User: The target is preprotein translocase subunit SecB from an unclassified Flavonifractor.

Target sequence: MSSTGNVESIVKLKHLYFDKINFWRSGAKVSANDLVLNFTKSYEFNEAHDGCLVRLECNIHDATNAIIRLSVSVTGEFLCSETNLVRRDQLLRKNTLAILFPYVRSQISLVTAQPELVPIVLPPMNIESVFENSEES

Starting minibinder: GTITMGELIEFFGNPKTDKQMKKVIKSMKEMEPGKTKEELLEEYKIFLNRYVEDKKKVERLLKLFKKLYN

Computed backbone of the complex, before any changes:
Amino acid sequence: MSSTGNVESIVKLKHLYFDKINFWRSGAKVSANDLVLNFTKSYEFNEAHDGCLVRLECNIHDATNAIIRLSVSVTGEFLCSETNLVRRDQLLRKNTLAILFPYVRSQISLVTAQPELVPIVLPPMNIESVFENSEES
Amino acid sequence: GTITMGELIEFFGNPKTDKQMKKVIKSMKEMEPGKTKEELLEEYKIFLNRYVEDKKKVERLLKLFKKLYN
Repeated sequence: MSSTGNVESIVKLKHLYFDKINFWRSGAKVSANDLVLNFTKSYEFNEAHDGCLVRLECNIHDATNAIIRLSVSVTGEFLCSETNLVRRDQLLRKNTLAILFPYVRSQISLVTAQPELVPIVLPPMNIESVFENSEES
Repeated sequence: GTITMGELIEFFGNPKTDKQMKKVIKSMKEMEPGKTKEELLEEYKIFLNRYVEDKKKVERLLKLFKKLYN
């Protein structure tokens, strides 16, 4: 069903770029189960509050932060045509992250597809749930 | 927010009941509402094949996903 993306037509991605792709490994082994993922987000709204630069960053490291470290950050420029101000703010803060997450997910897999390393693959997951249990500014 | 890969593997890779699988499906649908059942199934299959060693279990989870997806 290709035409059911009405949210995508209301929230439009105009411009996208990766701010940061940083990967370091010691070469020591680490189990996937032992990896810690940290997501951060930021927003920069325009004056009309109908557009936003949204940044989503994923940091992955082992528990000691001494064996493997990966950072991927993407910024998207979004416009939202929703006329209700409360709903517009919600769309610009939440649906934008859902749009950006696949880009972060794909880049993580690409960067970790290295010799003698089993790629890190994130599930198709609701990124909003990671933020609901923390106070992010 | 912070989460471990172990937590993701347990939630997505080891739902033990129909209720737990429905929660997995809901999480996927909420994040990617524009994707079809088939697109989500393929992404789930990739994840399961990466982290679930028992390939008979992968087949059972994929069948359960197909059965419970609405």

All structures and outcomes discussed here are computed predictions, unverified by measurement.

Might the binder's G34->L variant be expected to bind the target more poorly?

Reply: No; predicted binding is similar. Neither glycine nor leucine makes a lasting target contact from this loop position, and the starting design remains the baseline.

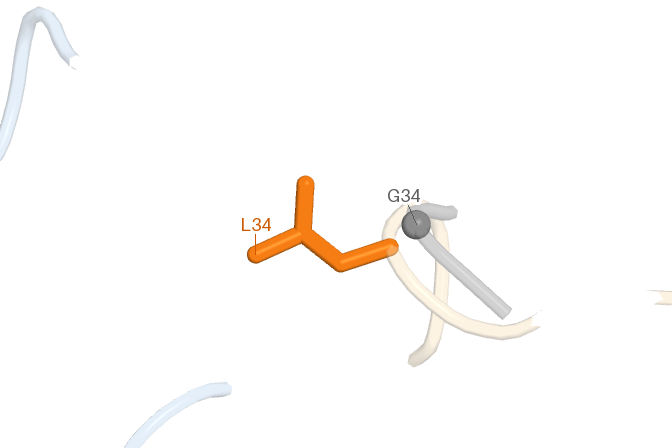
G34->L, with the old residue gray and the new orange; target residues, otherwise blue, are too distant to appear. Dashes in these pictures mark polar contacts in a single prediction; the text counts only contacts that most of the models share.

User: I'm tempted to drop E32->F with Y51->I. Would that mean missing a better binder?

Reply: No, drop it; predicted binding declines. In the baseline, loop residue E32 grazes target P102 and R105, while Y51 in helix 3 rests against target A32 and V121 and hydrogen-bonds to the latter's backbone. Isoleucine's side chain cannot make that bond, but the variant has no reliable placement, and neither change can be blamed alone.

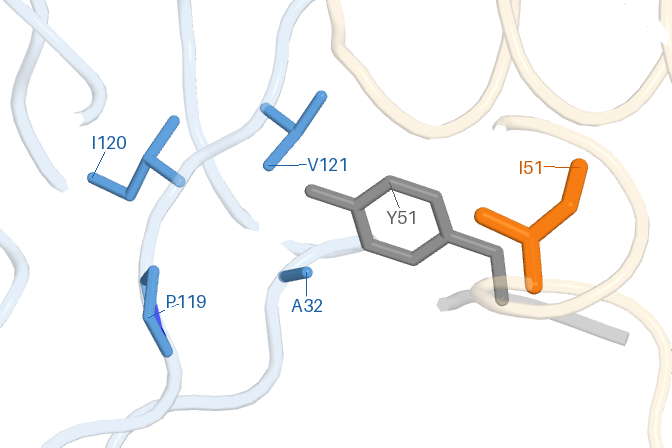
Y51->I beside target A32, P119, I120 and V121.

User: Any binding benefit from Y51->W?

Reply: No benefit or harm is predicted. Tryptophan keeps the contact with target A32 and the hydrogen bond to V121, while its packing shifts from target V121 to I120. Another aromatic donor apparently serves equally well. The baseline keeps tyrosine.

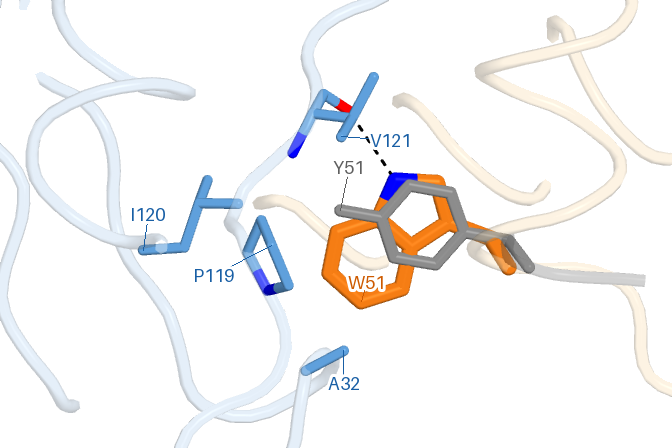
Y51->W beside target A32, I120 and V121.

User: Tell me whether the S27->D variant gains or loses affinity.

Reply: It gains predicted affinity. Like serine, this helix 2 aspartate hydrogen-bonds to the backbone of target N126. It also nestles against that residue and bonds to target S129, whose hydroxyl suits a carboxylate. These additions plausibly explain the gain, and D27 joins the baseline.

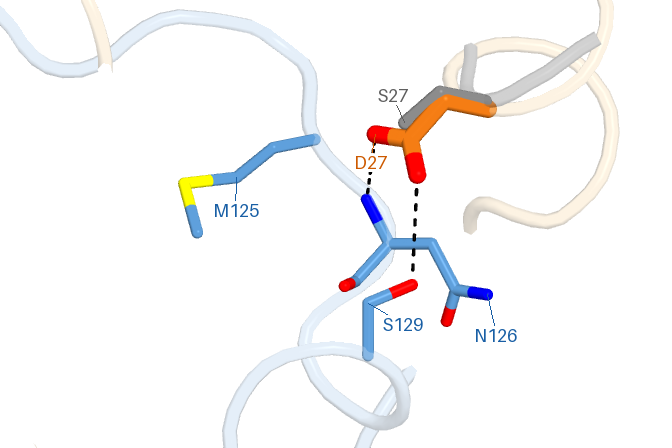
S27->D with target M125, N126 and S129.

User: Might M5->N be expected to weaken binding?

Reply: Yes, poorer binding is expected. M5 in helix 1 lies among target A32, L35, L37 and L122. Asparagine keeps the backbone bond to target L35 and adds a hydrogen bond to A32, but packs only against L37. A short polar side chain seems a poor cover for this hydrophobic patch.

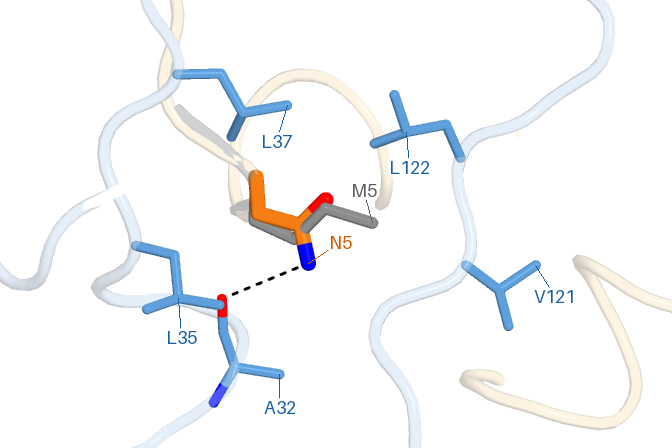
M5->N among target A32, L35, L37 and L122.

User: Would I miss a better binder by dropping E43->R?

Reply: No; binding is predicted to decline. E43 in helix 3 forms a salt bridge with target R105 and leans on P124. Arginine still reaches target P124 but brings two positive charges together. That repulsion probably outweighs a new salt bridge between binder E32 and target R105.

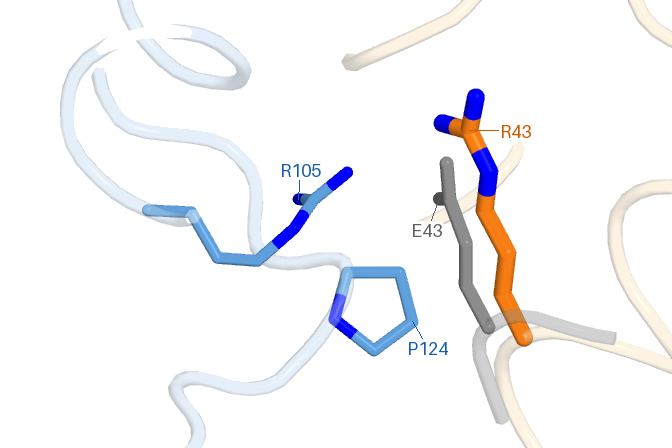
E43->R next to target R105 and P124.

User: Any binding benefit from L8->K?

Reply: None. It's a large predicted liability. L8 in helix 1 sits against target P123 and M125, and the lysine variant finds no dependable binding position. The likely cost is putting a charge on that nonpolar surface.

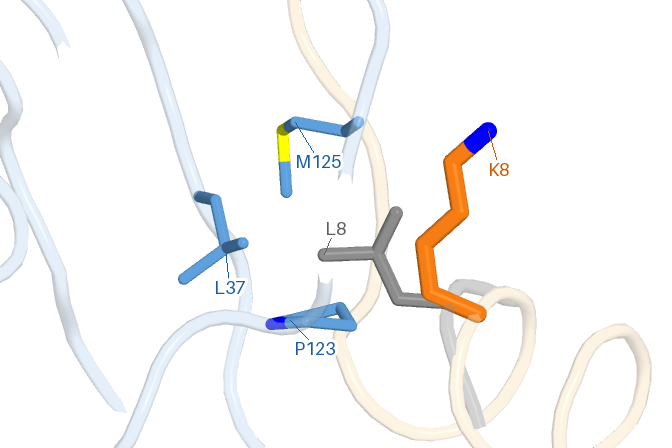
L8->K near target L37, P123 and M125.

User: Does L8->M together with D27->F gain or lose affinity?

Reply: It loses a great deal of predicted affinity, and its placement becomes uncertain. Phenylalanine's side chain cannot reproduce aspartate's hydrogen bonding at target N126 and S129, and methionine may fit target P123 and M125 differently from leucine. Either change, or both, could be responsible.

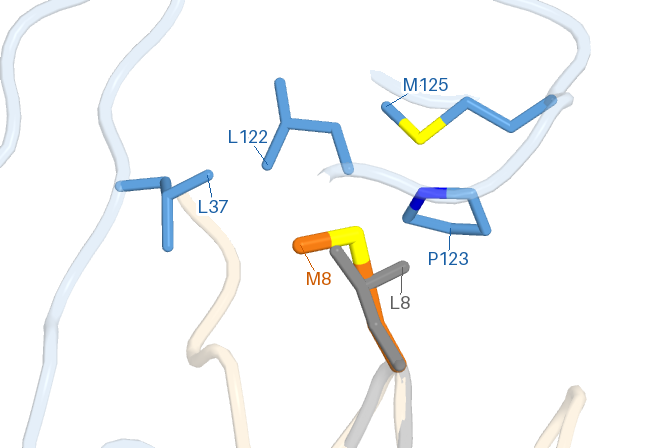
L8->M near target L37, L122, P123 and M125.

User: Might the G34->D variant bind more poorly?

Reply: Yes, poorer binding is expected. Glycine skims target S2, and aspartate skims S2 and T4. Elsewhere, binder D27 loses its bond to target S129, while binder E32 gains contacts with target P102 and R105. These mixed shifts give no clear explanation, and since leucine is tolerated here, losing glycine is unlikely to be the whole cause.

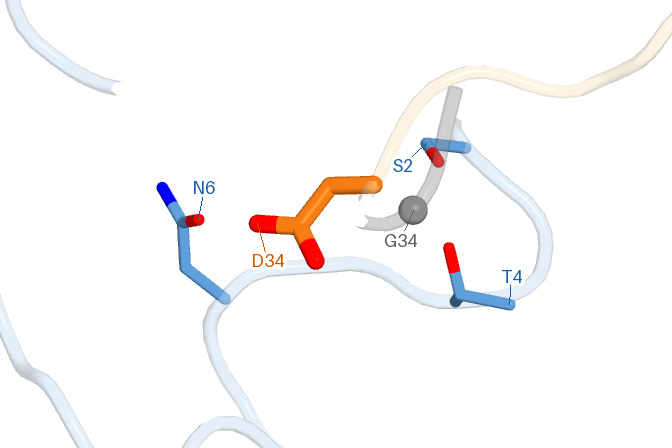
G34->D with target S2, T4 and N6.

User: I'm tempted to drop I9->G from the panel. Would I miss an improvement?

Reply: No, drop it; predicted binding falls sharply. I9 only brushes target A32 and N33, yet the variant cannot be placed reliably. Such light contact hardly explains the loss; glycine may instead destabilize helix 1, which carries the binder's M5, L8 and F12.

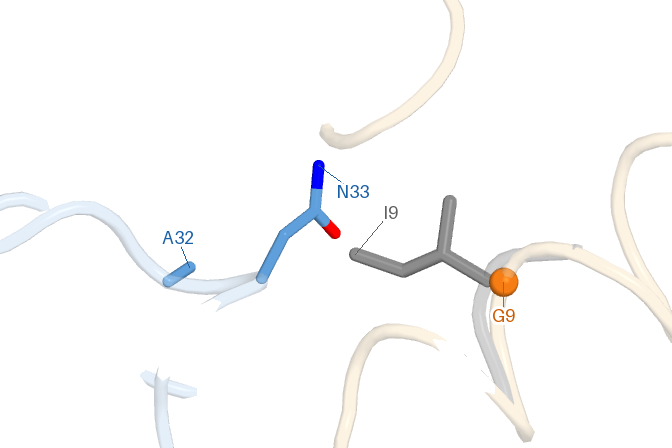
I9->G beside target A32 and N33.

User: Any binding benefit from G1->A?

Reply: No benefit and no harm are expected. Both residues pair the binder's strand with the backbone of target F39. Alanine adds packing against target V130 and F131 and a hydrogen bond to S137, but extra contacts do not guarantee a gain. The baseline keeps G1.

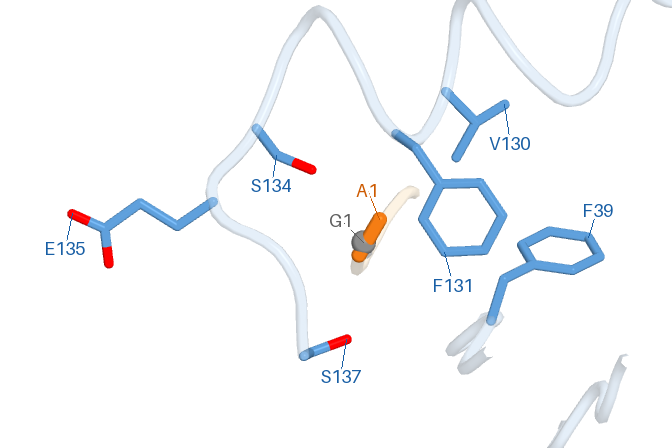
G1->A with target F39, V130, F131 and S137.

User: Tell me whether M31->G gains or loses affinity.

Reply: It gains a great deal of predicted affinity and becomes the baseline. M31 in helix 2 presses against target P102 and P124, whereas glycine only grazes target A98, M125 and N126. Meanwhile, binder D27 gains a backbone-to-backbone bond with target N126, and binder I3 meets target F39 and V130, although binder L8 and F47 lose some packing. Removing bulk may let the surfaces settle together better.

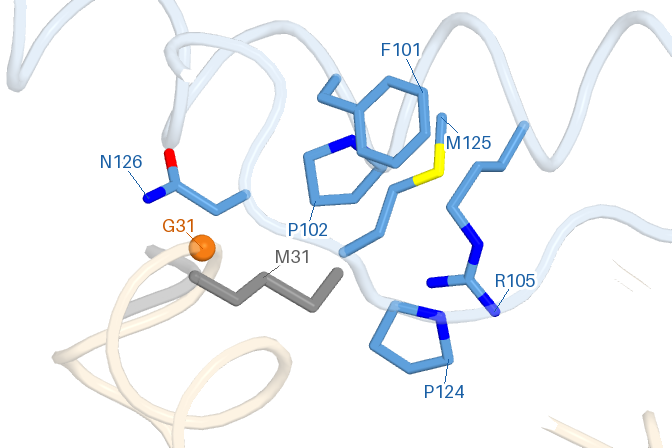
M31->G amid target P102, P124, M125 and N126.

User: Might R50->Q be expected to weaken binding?

Reply: No; it is predicted to bind better. R50 in helix 3 lies against target V118 and V121. Glutamine gives up the first contact, keeps the second and hydrogen-bonds to the backbone of target P119. A shorter, neutral amide may suit this uncharged stretch of loop. Q50 is carried forward.

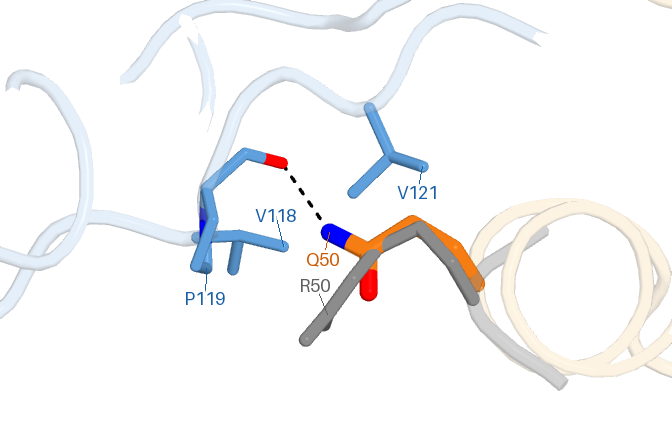
R50->Q alongside target V118, P119 and V121.

User: Would skipping L8->E with L40->E mean missing a better binder?

Reply: No; predicted binding declines steeply, with no trustworthy bound arrangement. In the baseline, L8 covers target M125, and L40 in helix 3 covers target P124. Carboxylates probably suit these nonpolar partners badly, echoing L8->K, though the two changes' effects cannot be separated.

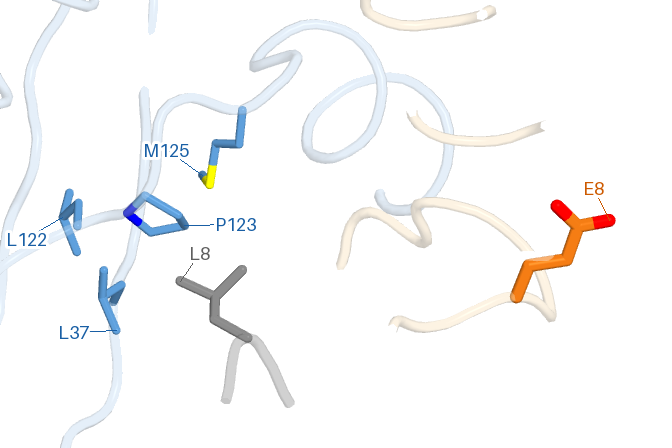
L8->E, overlaid on the baseline's pose, near target L37, L122, P123 and M125.

User: Any binding benefit from F11->M?

Reply: Neither benefit nor harm is predicted. This helix 1 position makes no consistent target contact with either side chain, and the baseline keeps F11.

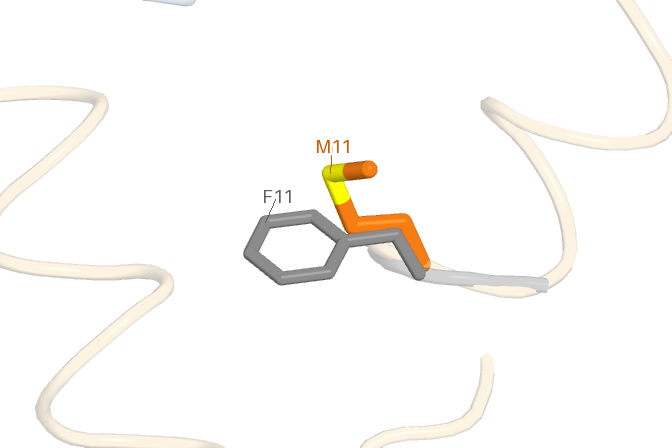
F11->M, with no target residue near enough to show.

User: Does I3->V combined with E43->L gain or lose affinity?

Reply: It gains predicted affinity, and both changes enter the baseline. Valine preserves the strand's backbone bond to target L37. Leucine trades the salt bridge with target R105 for packing against it, and still touches target P124. Arginine's hydrocarbon stem can suit a nonpolar neighbor, so the bridge appears dispensable, but neither change can take the credit alone.

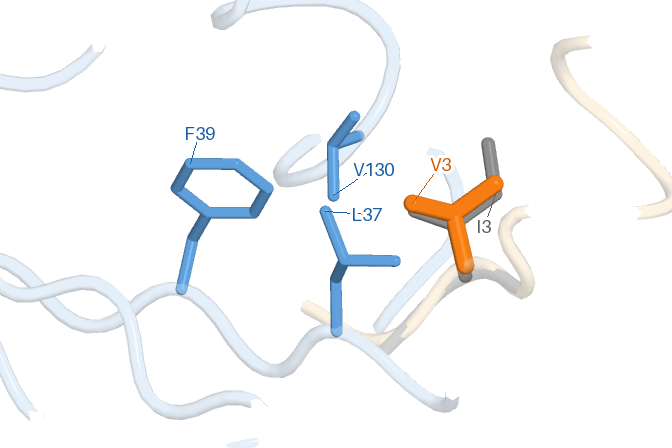
I3->V beside target L37, F39 and V130.

User: Might the G31->N variant bind more poorly?

Reply: Yes, poorer binding is expected. Where glycine makes only glancing contact, asparagine fits against target M125 and N126 and hydrogen-bonds to the target backbone at M125 and I127. However, binder L40 loses its hold on target P124. As with methionine, a side chain here may hinder the surrounding fit.

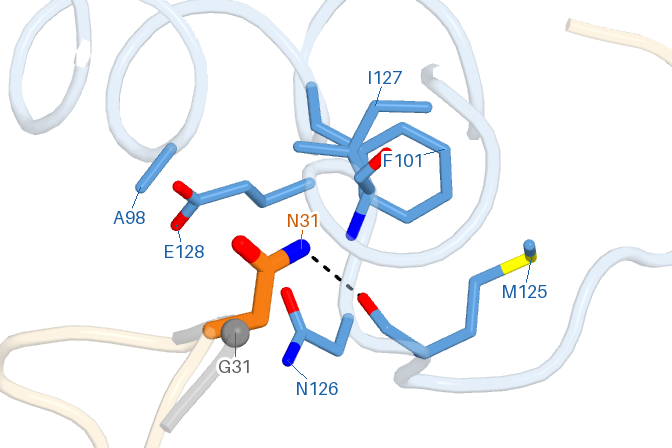
G31->N among target A98, M125, N126 and I127.

User: I'm tempted to drop G6->E with K35->W. Would I miss a better binder?

Reply: No, drop it; predicted binding is far weaker. G6 in helix 1 lightly touches target A32 and N33, and the binder's loop residue K35 sits near the similarly charged target R105. Either larger residue might crowd the interface, but the variant's placement is too uncertain to tell.

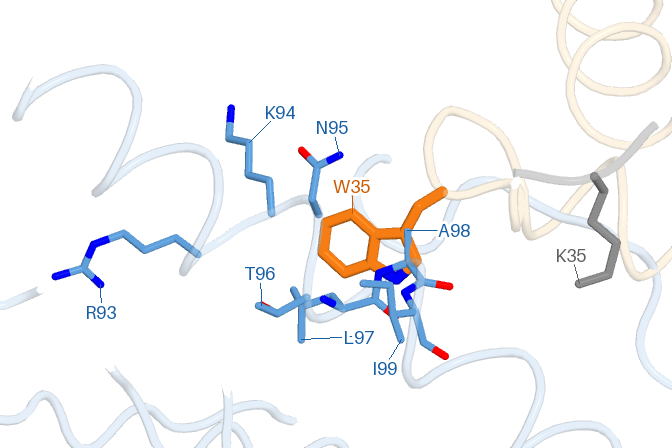
K35->W, overlaid on the baseline's pose, near target K94, N95 and A98.

User: Which design comes out best, and what does this target want from a binder?

Reply: The best carries I3->V, S27->D, M31->G, E43->L and R50->Q. It is predicted to bind far better than the start, with a confidently modelled interface.

Final sequence: GTVTMGELIEFFGNPKTDKQMKKVIKDMKEGEPGKTKEELLELYKIFLNQYVEDKKKVERLLKLFKKLYN

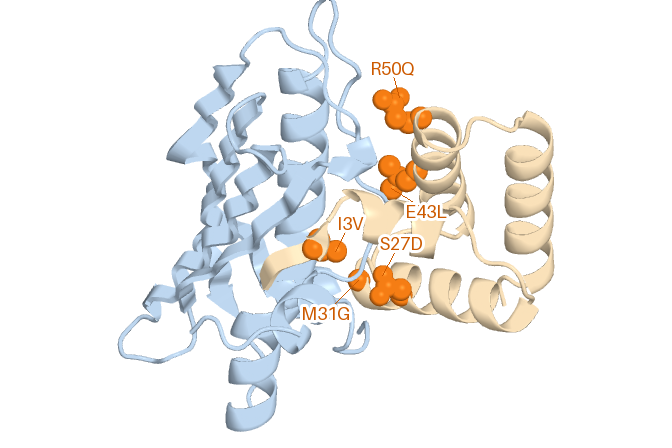
The final complex, with the target pale blue, the binder pale orange and the changed side chains as orange spheres.

The predictions favor a short binder strand whose positions 1 and 3 pair with the backbone of target F39 and L37. Helix 1 then supplies hydrophobic side chains: M5 against target A32 and L37, and L8 and F12 over the target's P123 to M125 stretch. Binder M28, L40, L43 and F47 extend that nonpolar cover along target V121 to P124.

Around this core, the favored polar groups reach the target's backbone: aspartate at binder position 27 for target N126, glutamine at 50 for target P119, and an aromatic donor, tyrosine or tryptophan, at 51 for target V121. At binder position 31, glycine does better than either larger residue tried.

The predictions argue against charge at binder position 8, a short polar residue at 5, glycine at 9, aspartate at 34, and a positive charge at 43 facing target R105.